# Editing an antibody against an HxlR-type protein

The starting design is an antibody Fv set against an HTH hxlR-type domain-containing protein from Bacillaceae. Its VH loops lie along a target helix, while VL CDR-L3 spans that helix and the neighbouring strands.

Target sequence: MDQKKICPRFEKALKILNHRWNTLLIFQLLDGPQRYSVIKNQLNISSRVLTERLKELETEEIVLRTVIPSTPVVIEYELTEKGYALAPVLKAIEQWSSEWVAITEK

Starting design: VH: QVQLVQSGAEVKKPGSSVKVSCKVSGGTFFTKSINWVRQAPGQGLEWMGRIISAADLLNYAQKFQGRVTITADESTSTAYMELSSLRSEDTAVYYCARMLLGNGFGIWGQGTMVTVSS VL: DIQMTQSPSSLSASVGDRVTITCQASQDITKSLNWYQHKPGKAPNLLISDASKLQTGVPSRFSGSGSGTHFTFTISSLQPEDIATYYCQHYRVSRPTTFGQGTKLEIK

Predicted complex (target, then binder):
């Protein structure tokens, strides 16, 4: 009779996680702080998309941009505590995919 | 209401170890950090380390590297801090703490007095 | 590795005075700085997070500002119950956390 009501917080979380690059970025950053160029190369992502996604994740307080004192100054991106709280979600997706998702070989 | 409840006061001999527990009740344990902070008499606050069980994240302050071990038992929602090779200067109140909202330690345990004496 | 230096180390002021405490970071920490009040026999109490975010239930006479390496904590009108030691703290989950050495505040 009653429809299942989707919690607005859950719907907002899905909007963040449903974006392919958002989840891949969070997953990449589980390994610790990384420079922009390292993230770009590891994910093979365009600079335009990477910049846009990092900005969104900063706005959601999932990612923090950090400054390392050196000459020249080094800029890194890292997960916040909110970002690290997604670790079990991403690990569950990874585990599920290893058991249930087929990859077509060439 | 989230509460952090610590184990009771301890008196230890130099050279021994102490293990302080911090039980989380009334809230999430697995995905939130548990941080350990101490204060020796007449001294300031000193962060020792943190654990986030869900992320397998462990950080230790450089000063305590090699002497401190932080662990967690998810089944009992309890974190532990073990400090080895105790010295008289390790006499302090030891706190566990975590974030409430935002990026600060908004929730603290009641503190555990550890006295190291001959 | 980040060093947090508070100034002054101790301070004596009268009820109603404006009190200012500063905290200097050894490197740019953006706004990742918190302020705590610590009274004897009690656990520390978080007053301000992220340089300027006043915590729920904290009186509006407390404020914080700053970014980068220089941060300021202000009590606009000192009250008798504000006797405590105040600490700044750098917090980022991926890195070691550091407290300042503390500022002991007394009332004349």
């Amino acid at each position: 009779m009653d429809q299942k009501k989707i919690c607005p917080r859950f719907e907002k979380a899905l909007k963040i996680l449903n974006h392919r690059w958002n989840t891949l970025l969070i997953f990449q950053l589980l390994d610790g702080p990384q420079r922009y160029s390292v993230i770009k190369n590891q994910l093979n992502i365009s600079s335009r998309v990477l910049t846009e996604r990092l900005k969104e994740l900063e706005t959601e307080e999932i990612v923090l941009r950090t400054v390392i004192p050196s000459t020249p100054v080094v800029i890194e991106y890292e997960l916040t505590e909110k970002g690290y709280a997604l670790a079990p979600v991403l690990k569950a997706i990874e585990q599920w995919s290893s058991e249930w998702v087929a990859i077509t070989e060439k | 209401q989230v509460q952090l409840v610590q184990s009771g006061a301890e008196v230890k001999k130099p050279g021994s170890s102490v293990k302080v527990s911090c039980k989380v009740s009334g809230g999430t344990f697995f995905t939130k950090s548990i941080n350990w902070v101490r204060q020796a008499p007449g001294q300031g606050l000193e962060w020792m380390g943190r654990i986030i069980s869900a992320a397998d994240l462990l950080n230790y302050a450089q000063k305590f590297q090699g002497r401190v071990t932080i662990t967690a038992d998810e089944s009992t929602s309890t974190a532990y801090m073990e400090l080895s090779s105790l010295r008289s200067e390790d006499t302090a109140v030891y706190y566990c703490a975590r974030m409430l909202l935002g990026n600060g330690f908004g929730i603290w345990g009641q503190g555990t007095m550890v006295t190291v004496s001959s | 590795d980040i060093q947090m230096t508070q100034s002054p180390s101790s301070l004596s002021a009268s009820v109603g005075d404006r009190v200012t405490i500063t905290c200097q970071a050894s490197q740019d920490i953006t706004k990742s700085l918190n302020w705590y009040q610590h009274k004897p026999g009690k656990a520390p109490n978080l007053l301000i997070s992220d340089a300027s975010k006043l915590q729920t239930g904290v009186p509006s006479r407390f404020s914080g500002s700053g970014s980068g390496t220089h941060f300021t904590f202000t009590i606009s009108s000192l009250q008798p119950e504000d006797i405590a030691t105040y600490y700044c703290q750098h917090y980022r989950v991926s890195r070691p956390t550091t407290f300042g050495q503390g500022t002991k505040l007394e009332i004349k």

Numbering runs sequentially along each chain, without an antibody numbering scheme. All structures and binding outcomes here are computed, and none has been measured.

Target E81 is hydrogen-bonded by VH S33 and VL Y91, while VH A55, VH L57 and VL V93 rest against target Y84. VL R92 and R95 form salt bridges with glutamates on the strands. Each candidate is compared with the baseline, the best design so far.

## 1. Does VH S33Y weaken or strengthen the grip?

Result: The predicted grip is far weaker. In CDR-H1, VH S33 hydrogen-bonds to target E81 through both backbone and side chain. With tyrosine, no reliable pose emerges, perhaps because the ring is too large for this spot.

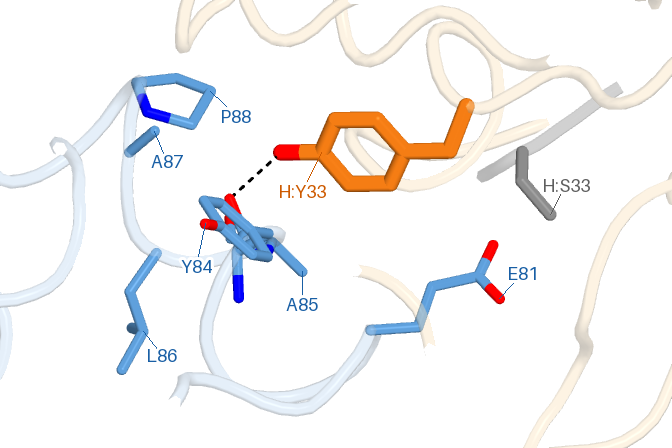
VH S33Y near target E81, Y84 and A85, with the old side chain gray, the new one orange and target residues blue. Each close-up shows one of several predicted models, with close polar atoms joined by dashes; some don't hold up in repeat predictions, and the text doesn't count them.

## 2. Is VH S33A + VL R95I worth making for tighter binding?

Result: Probably not, as predicted binding looks unchanged. VH A33 keeps the backbone hydrogen bond to target E81, suggesting that small size matters more than the hydroxyl. In CDR-L3, VL I95 gives up arginine's salt bridges to target E76 and E78, at no apparent net cost to the pair.

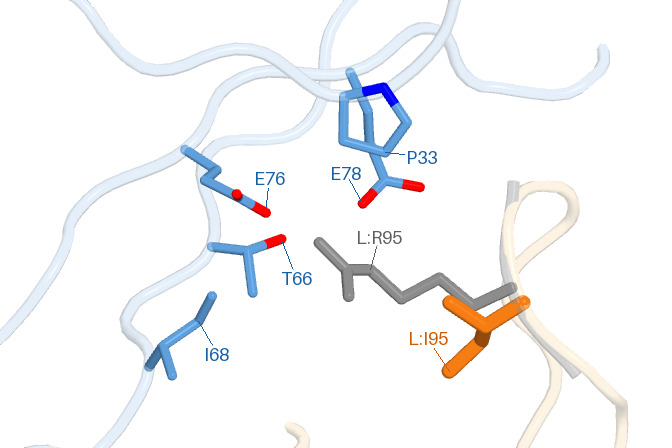
VL R95I near target P33, E76 and E78.

## 3. Does VL R92E + S94D raise binding?

Result: No, it sharply lowers predicted binding. In the baseline's CDR-L3, VL R92 pairs with target E78 and VL S94 hydrogen-bonds to target Y84. The candidate has no dependable pose. Placing acids near E78 plausibly causes repulsion, though neither edit is tested alone.

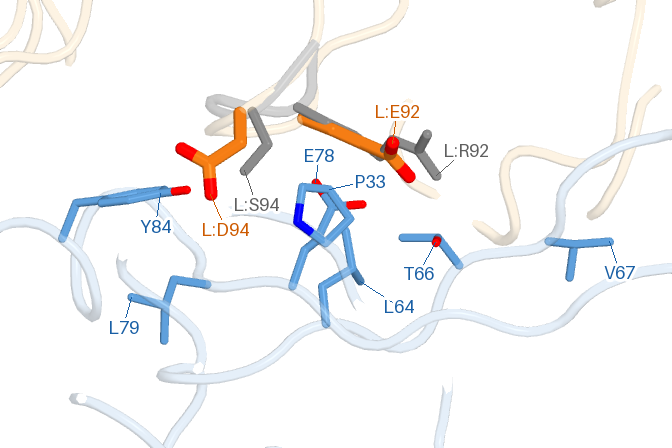
VL R92E + S94D laid onto the baseline pose, near target T66, E78 and Y84.

## 4. Does the binder attach better after VH L57K?

Result: Yes, it is predicted to attach better. In CDR-H2, leucine simply leans on target Y84. Lysine's long carbon chain preserves that contact while its amine hydrogen-bonds to the backbone of target D31, a likely source of the gain. Across the interface, VL R95 picks up packing against target E78, and VL R92 loses its packing against target T66. This candidate becomes the baseline.

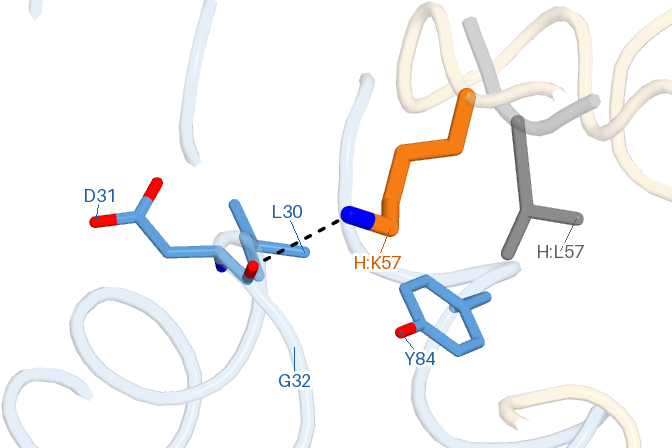
VH L57K near target D31 and Y84.

## 5. Does VL R92K make a weaker binder?

Result: Not weaker, just equivalent in the prediction. VL R92 now touches target L64 and hydrogen-bonds to target T66. Lysine does the same and also rests against target E78, while VH A54 loses its backbone hydrogen bond to target K91. Either long, positive side chain seems to suit this position, and the baseline stays.

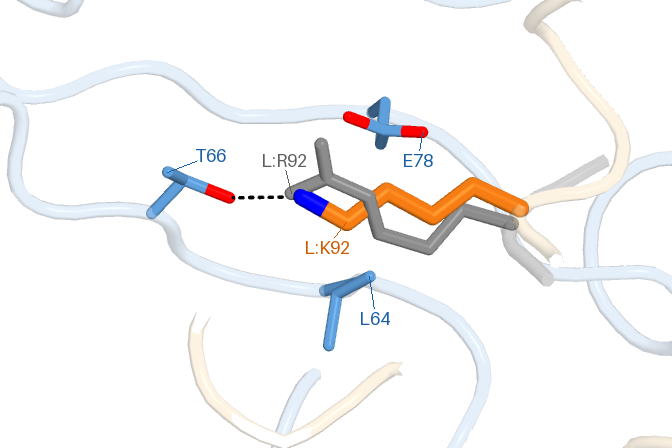
VL R92K near target L64, T66 and E78.

## 6. How does VH F30V + I52A affect the bound state?

Result: The modelled bound state is strongly destabilised. VH F30 in CDR-H1 covers target P88, and VH I52 in CDR-H2 sits against target Y84. Shrinking both leaves no credible pose, probably because hydrophobic contact with the helix is stripped away.

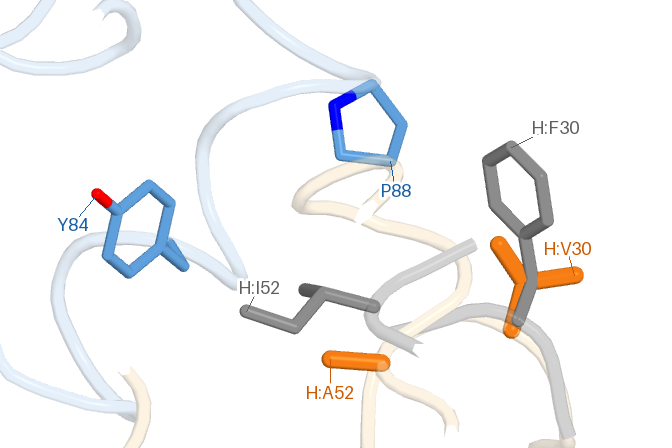
VH F30V + I52A near target Y84 and P88.

## 7. Does VL S94T loosen or tighten the grip?

Result: It loosens the predicted grip. VL S94 nestles against target P33 and E78, hydrogen-bonding to Y84 and the L79 backbone. Threonine trades those bonds for a hydrogen bond to E78 and packing on Y84. VH K57 also loses its bond to target D31, and VH I52 leaves Y84. The extra methyl seems to shift the fit well beyond its own site.

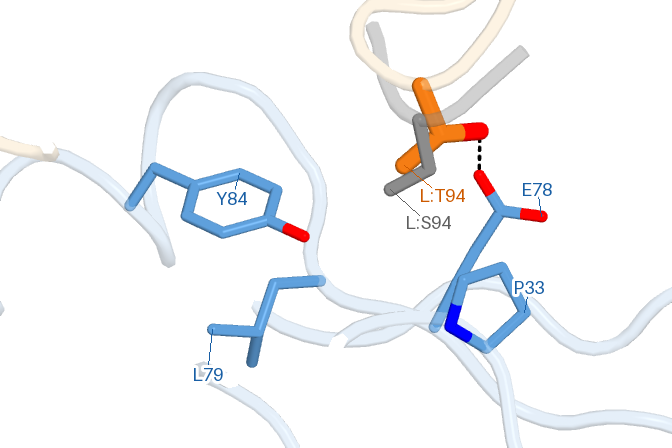
VL S94T near target P33, E78, L79 and Y84.

## 8. Is VH T31V + VL R95H worth synthesizing?

Result: No, it is expected to bind worse. In CDR-H1, VH V31 only grazes target A85, where threonine sat closely. VL H95, shorter than arginine and mostly neutral, loses the salt bridges to target E76 and E78, and VL R92 loses its bond to target T66. Candidate 2 tolerates losing those bridges, so they may not explain the drop.

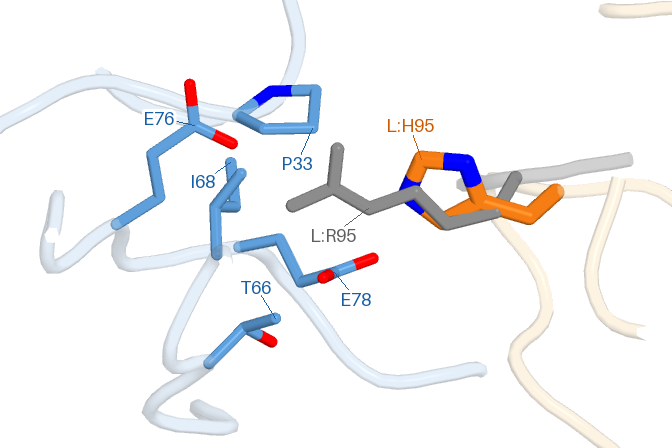
VL R95H near target P33, E76 and E78.

## 9. Does VL V93L + S94T increase binding?

Result: No, predicted binding falls steeply. VL V93 fits against target T80, E81 and Y84, and this candidate finds no convincing pose. VL S94T alone does less harm, so leucine appears to add damage, possibly by crowding the helix.

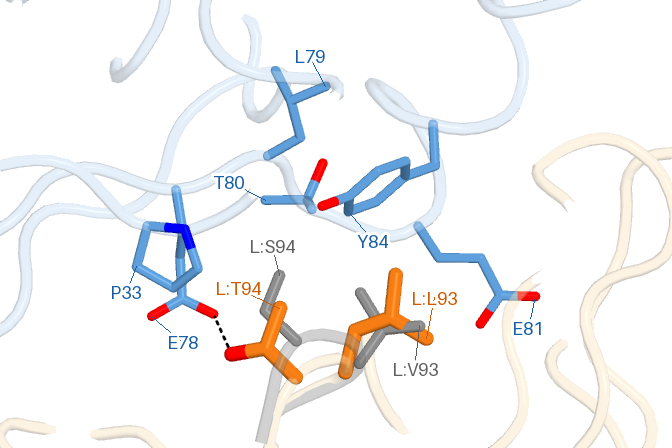
VL V93L + S94T near target T80, E81 and Y84.

## 10. Is attachment better after VL D28S?

Result: No, it is predicted to be about as before. VL D28 in CDR-L1 has no persistent target contact, and serine merely brushes target V67 and P69. Charge seems to matter little at this edge.

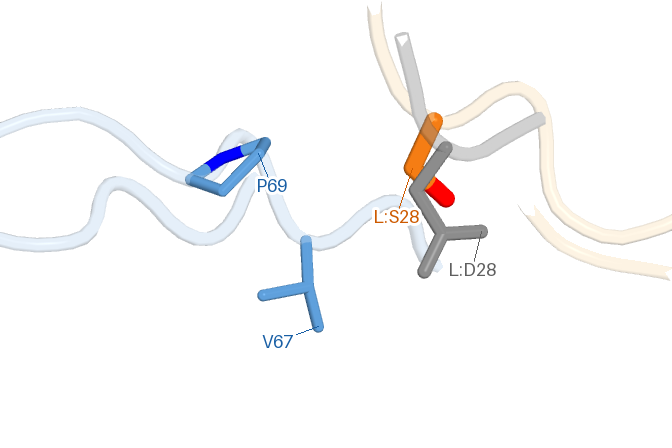
VL D28S near target V67 and P69.

## 11. Does VL R92G + S94A weaken the binder?

Result: Yes, the prediction is a weaker binder. VL G92 gives up the contacts with target L64 and T66. VL A94 still touches target P33 and makes a backbone hydrogen bond to E78, but lacks the hydroxyl for serine's bonds to L79 and Y84. Either loss could contribute.

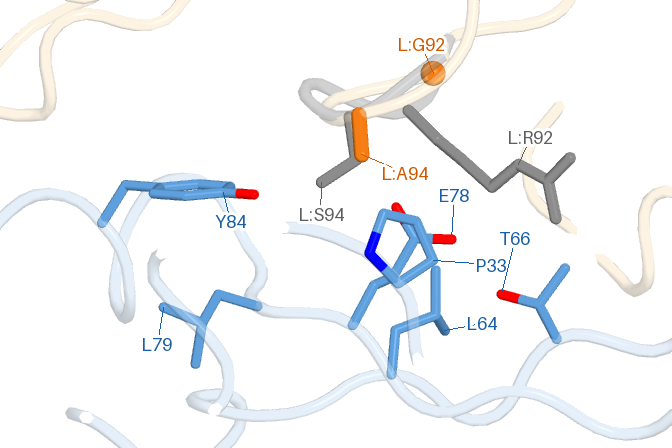
VL R92G + S94A near target L64, T66, L79 and Y84.

## 12. What does VH T31S + S53I do to the bound state?

Result: The computed bound state is stabilised. VH S31 only skims target E81 and A85, and CDR-H2 position 53 has no lasting target contact before or after. VL D28 gains contact with target P69, while VH A54 and D56 lose their bonds to target K91. These contacts offer no clear explanation for the gain. Both edits enter the baseline.

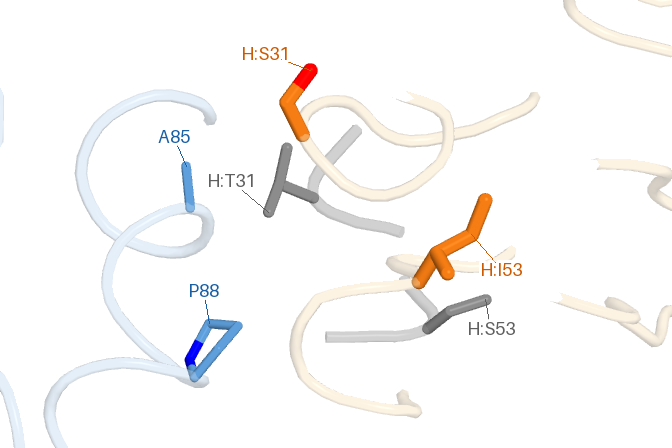
VH T31S + S53I near target A85 and P88.

## 13. Does VL D28M + S32M weaken or strengthen the grip?

Result: Neither, as the predicted grip is essentially unchanged. In CDR-L1, VL M32 settles against target L64, which serine hardly reaches, but VL M28 loses aspartate's contact with target P69. The effects may cancel, or both may be small.

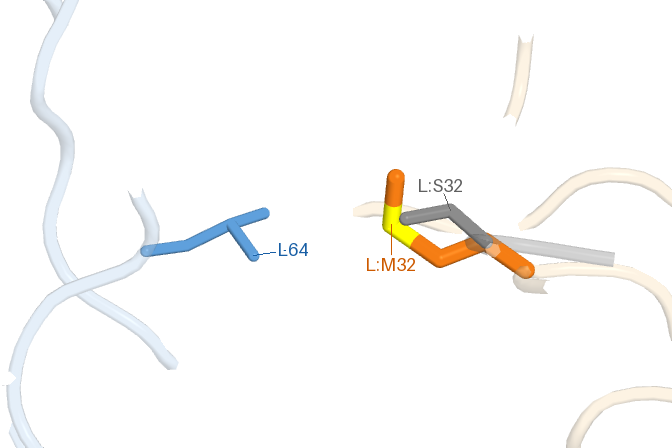
VL S32M near target L64.

## 14. Is VH F105W + VL T30Q worth making?

Result: Likely yes, since predicted binding improves. In CDR-L1, the longer VL Q30 lightly touches target R65 and T66, where threonine made no stable contact. VH position 105 in CDR-H3 holds no steady target contact with either ring, and VL D28 slips off target P69. The contacts leave the improvement largely unexplained, and the pair is carried forward together.

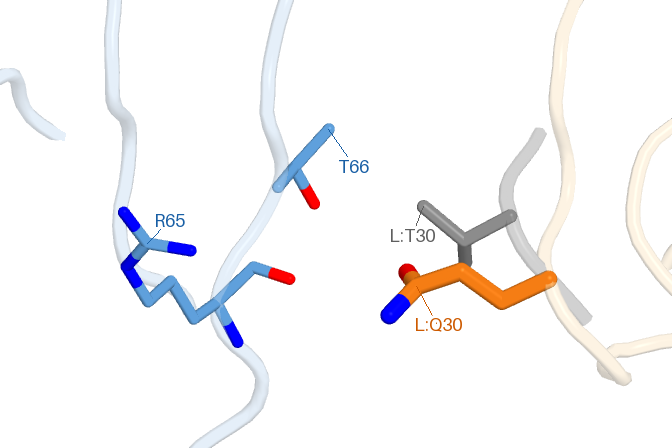
VL T30Q near target R65 and T66.

## 15. Does VH K32Y + M99L raise binding?

Result: No, it lowers predicted binding. VH position 32 in CDR-H1 just brushes target E81 either way, and VH L99 in CDR-H3 lies against E81 as methionine does. The contacts do not show why it fares worse. Losing a positive charge near the glutamate, or methionine's flexibility, might matter.

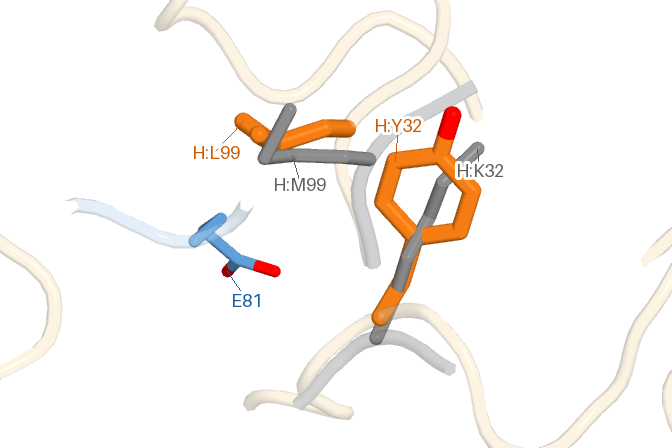
VH K32Y + M99L near target E81.

## What this target wants

The best design is candidate 14, carrying VH T31S + S53I + L57K + F105W and VL T30Q. It is predicted to bind far better than the start, with moderate confidence in the modelled interface.

Final design: VH: QVQLVQSGAEVKKPGSSVKVSCKVSGGTFFSKSINWVRQAPGQGLEWMGRIIIAADKLNYAQKFQGRVTITADESTSTAYMELSSLRSEDTAVYYCARMLLGNGWGIWGQGTMVTVSS VL: DIQMTQSPSSLSASVGDRVTITCQASQDIQKSLNWYQHKPGKAPNLLISDASKLQTGVPSRFSGSGSGTHFTFTISSLQPEDIATYYCQHYRVSRPTTFGQGTKLEIK

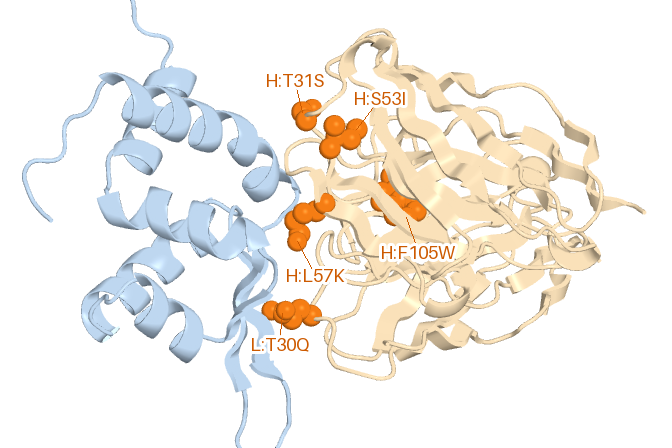
The final complex, with the target pale blue, the binder pale orange and side chains that differ from the start as orange spheres.

Along the target helix, the predictions favor a small residue at VH 33 beside target E81, with VL Y91 and VH M99 retained around it. They favor hydrophobic bulk at VH 30 and 52, against target P88 and Y84. Lysine at VH 57, touching Y84 while reaching the target D31 backbone, is the only gain traced to a single edit.

In CDR-L3, they favor arginine or lysine at VL 92, valine at 93 and serine at 94. VL R95 complements target E76 and E78, though its salt bridges look dispensable in one pairing.

The predictions argue against a large ring at VH 33, shrinking VH 30 and 52 together, acids at VL 92 and 94 together, and extra bulk at VL 93 and 94.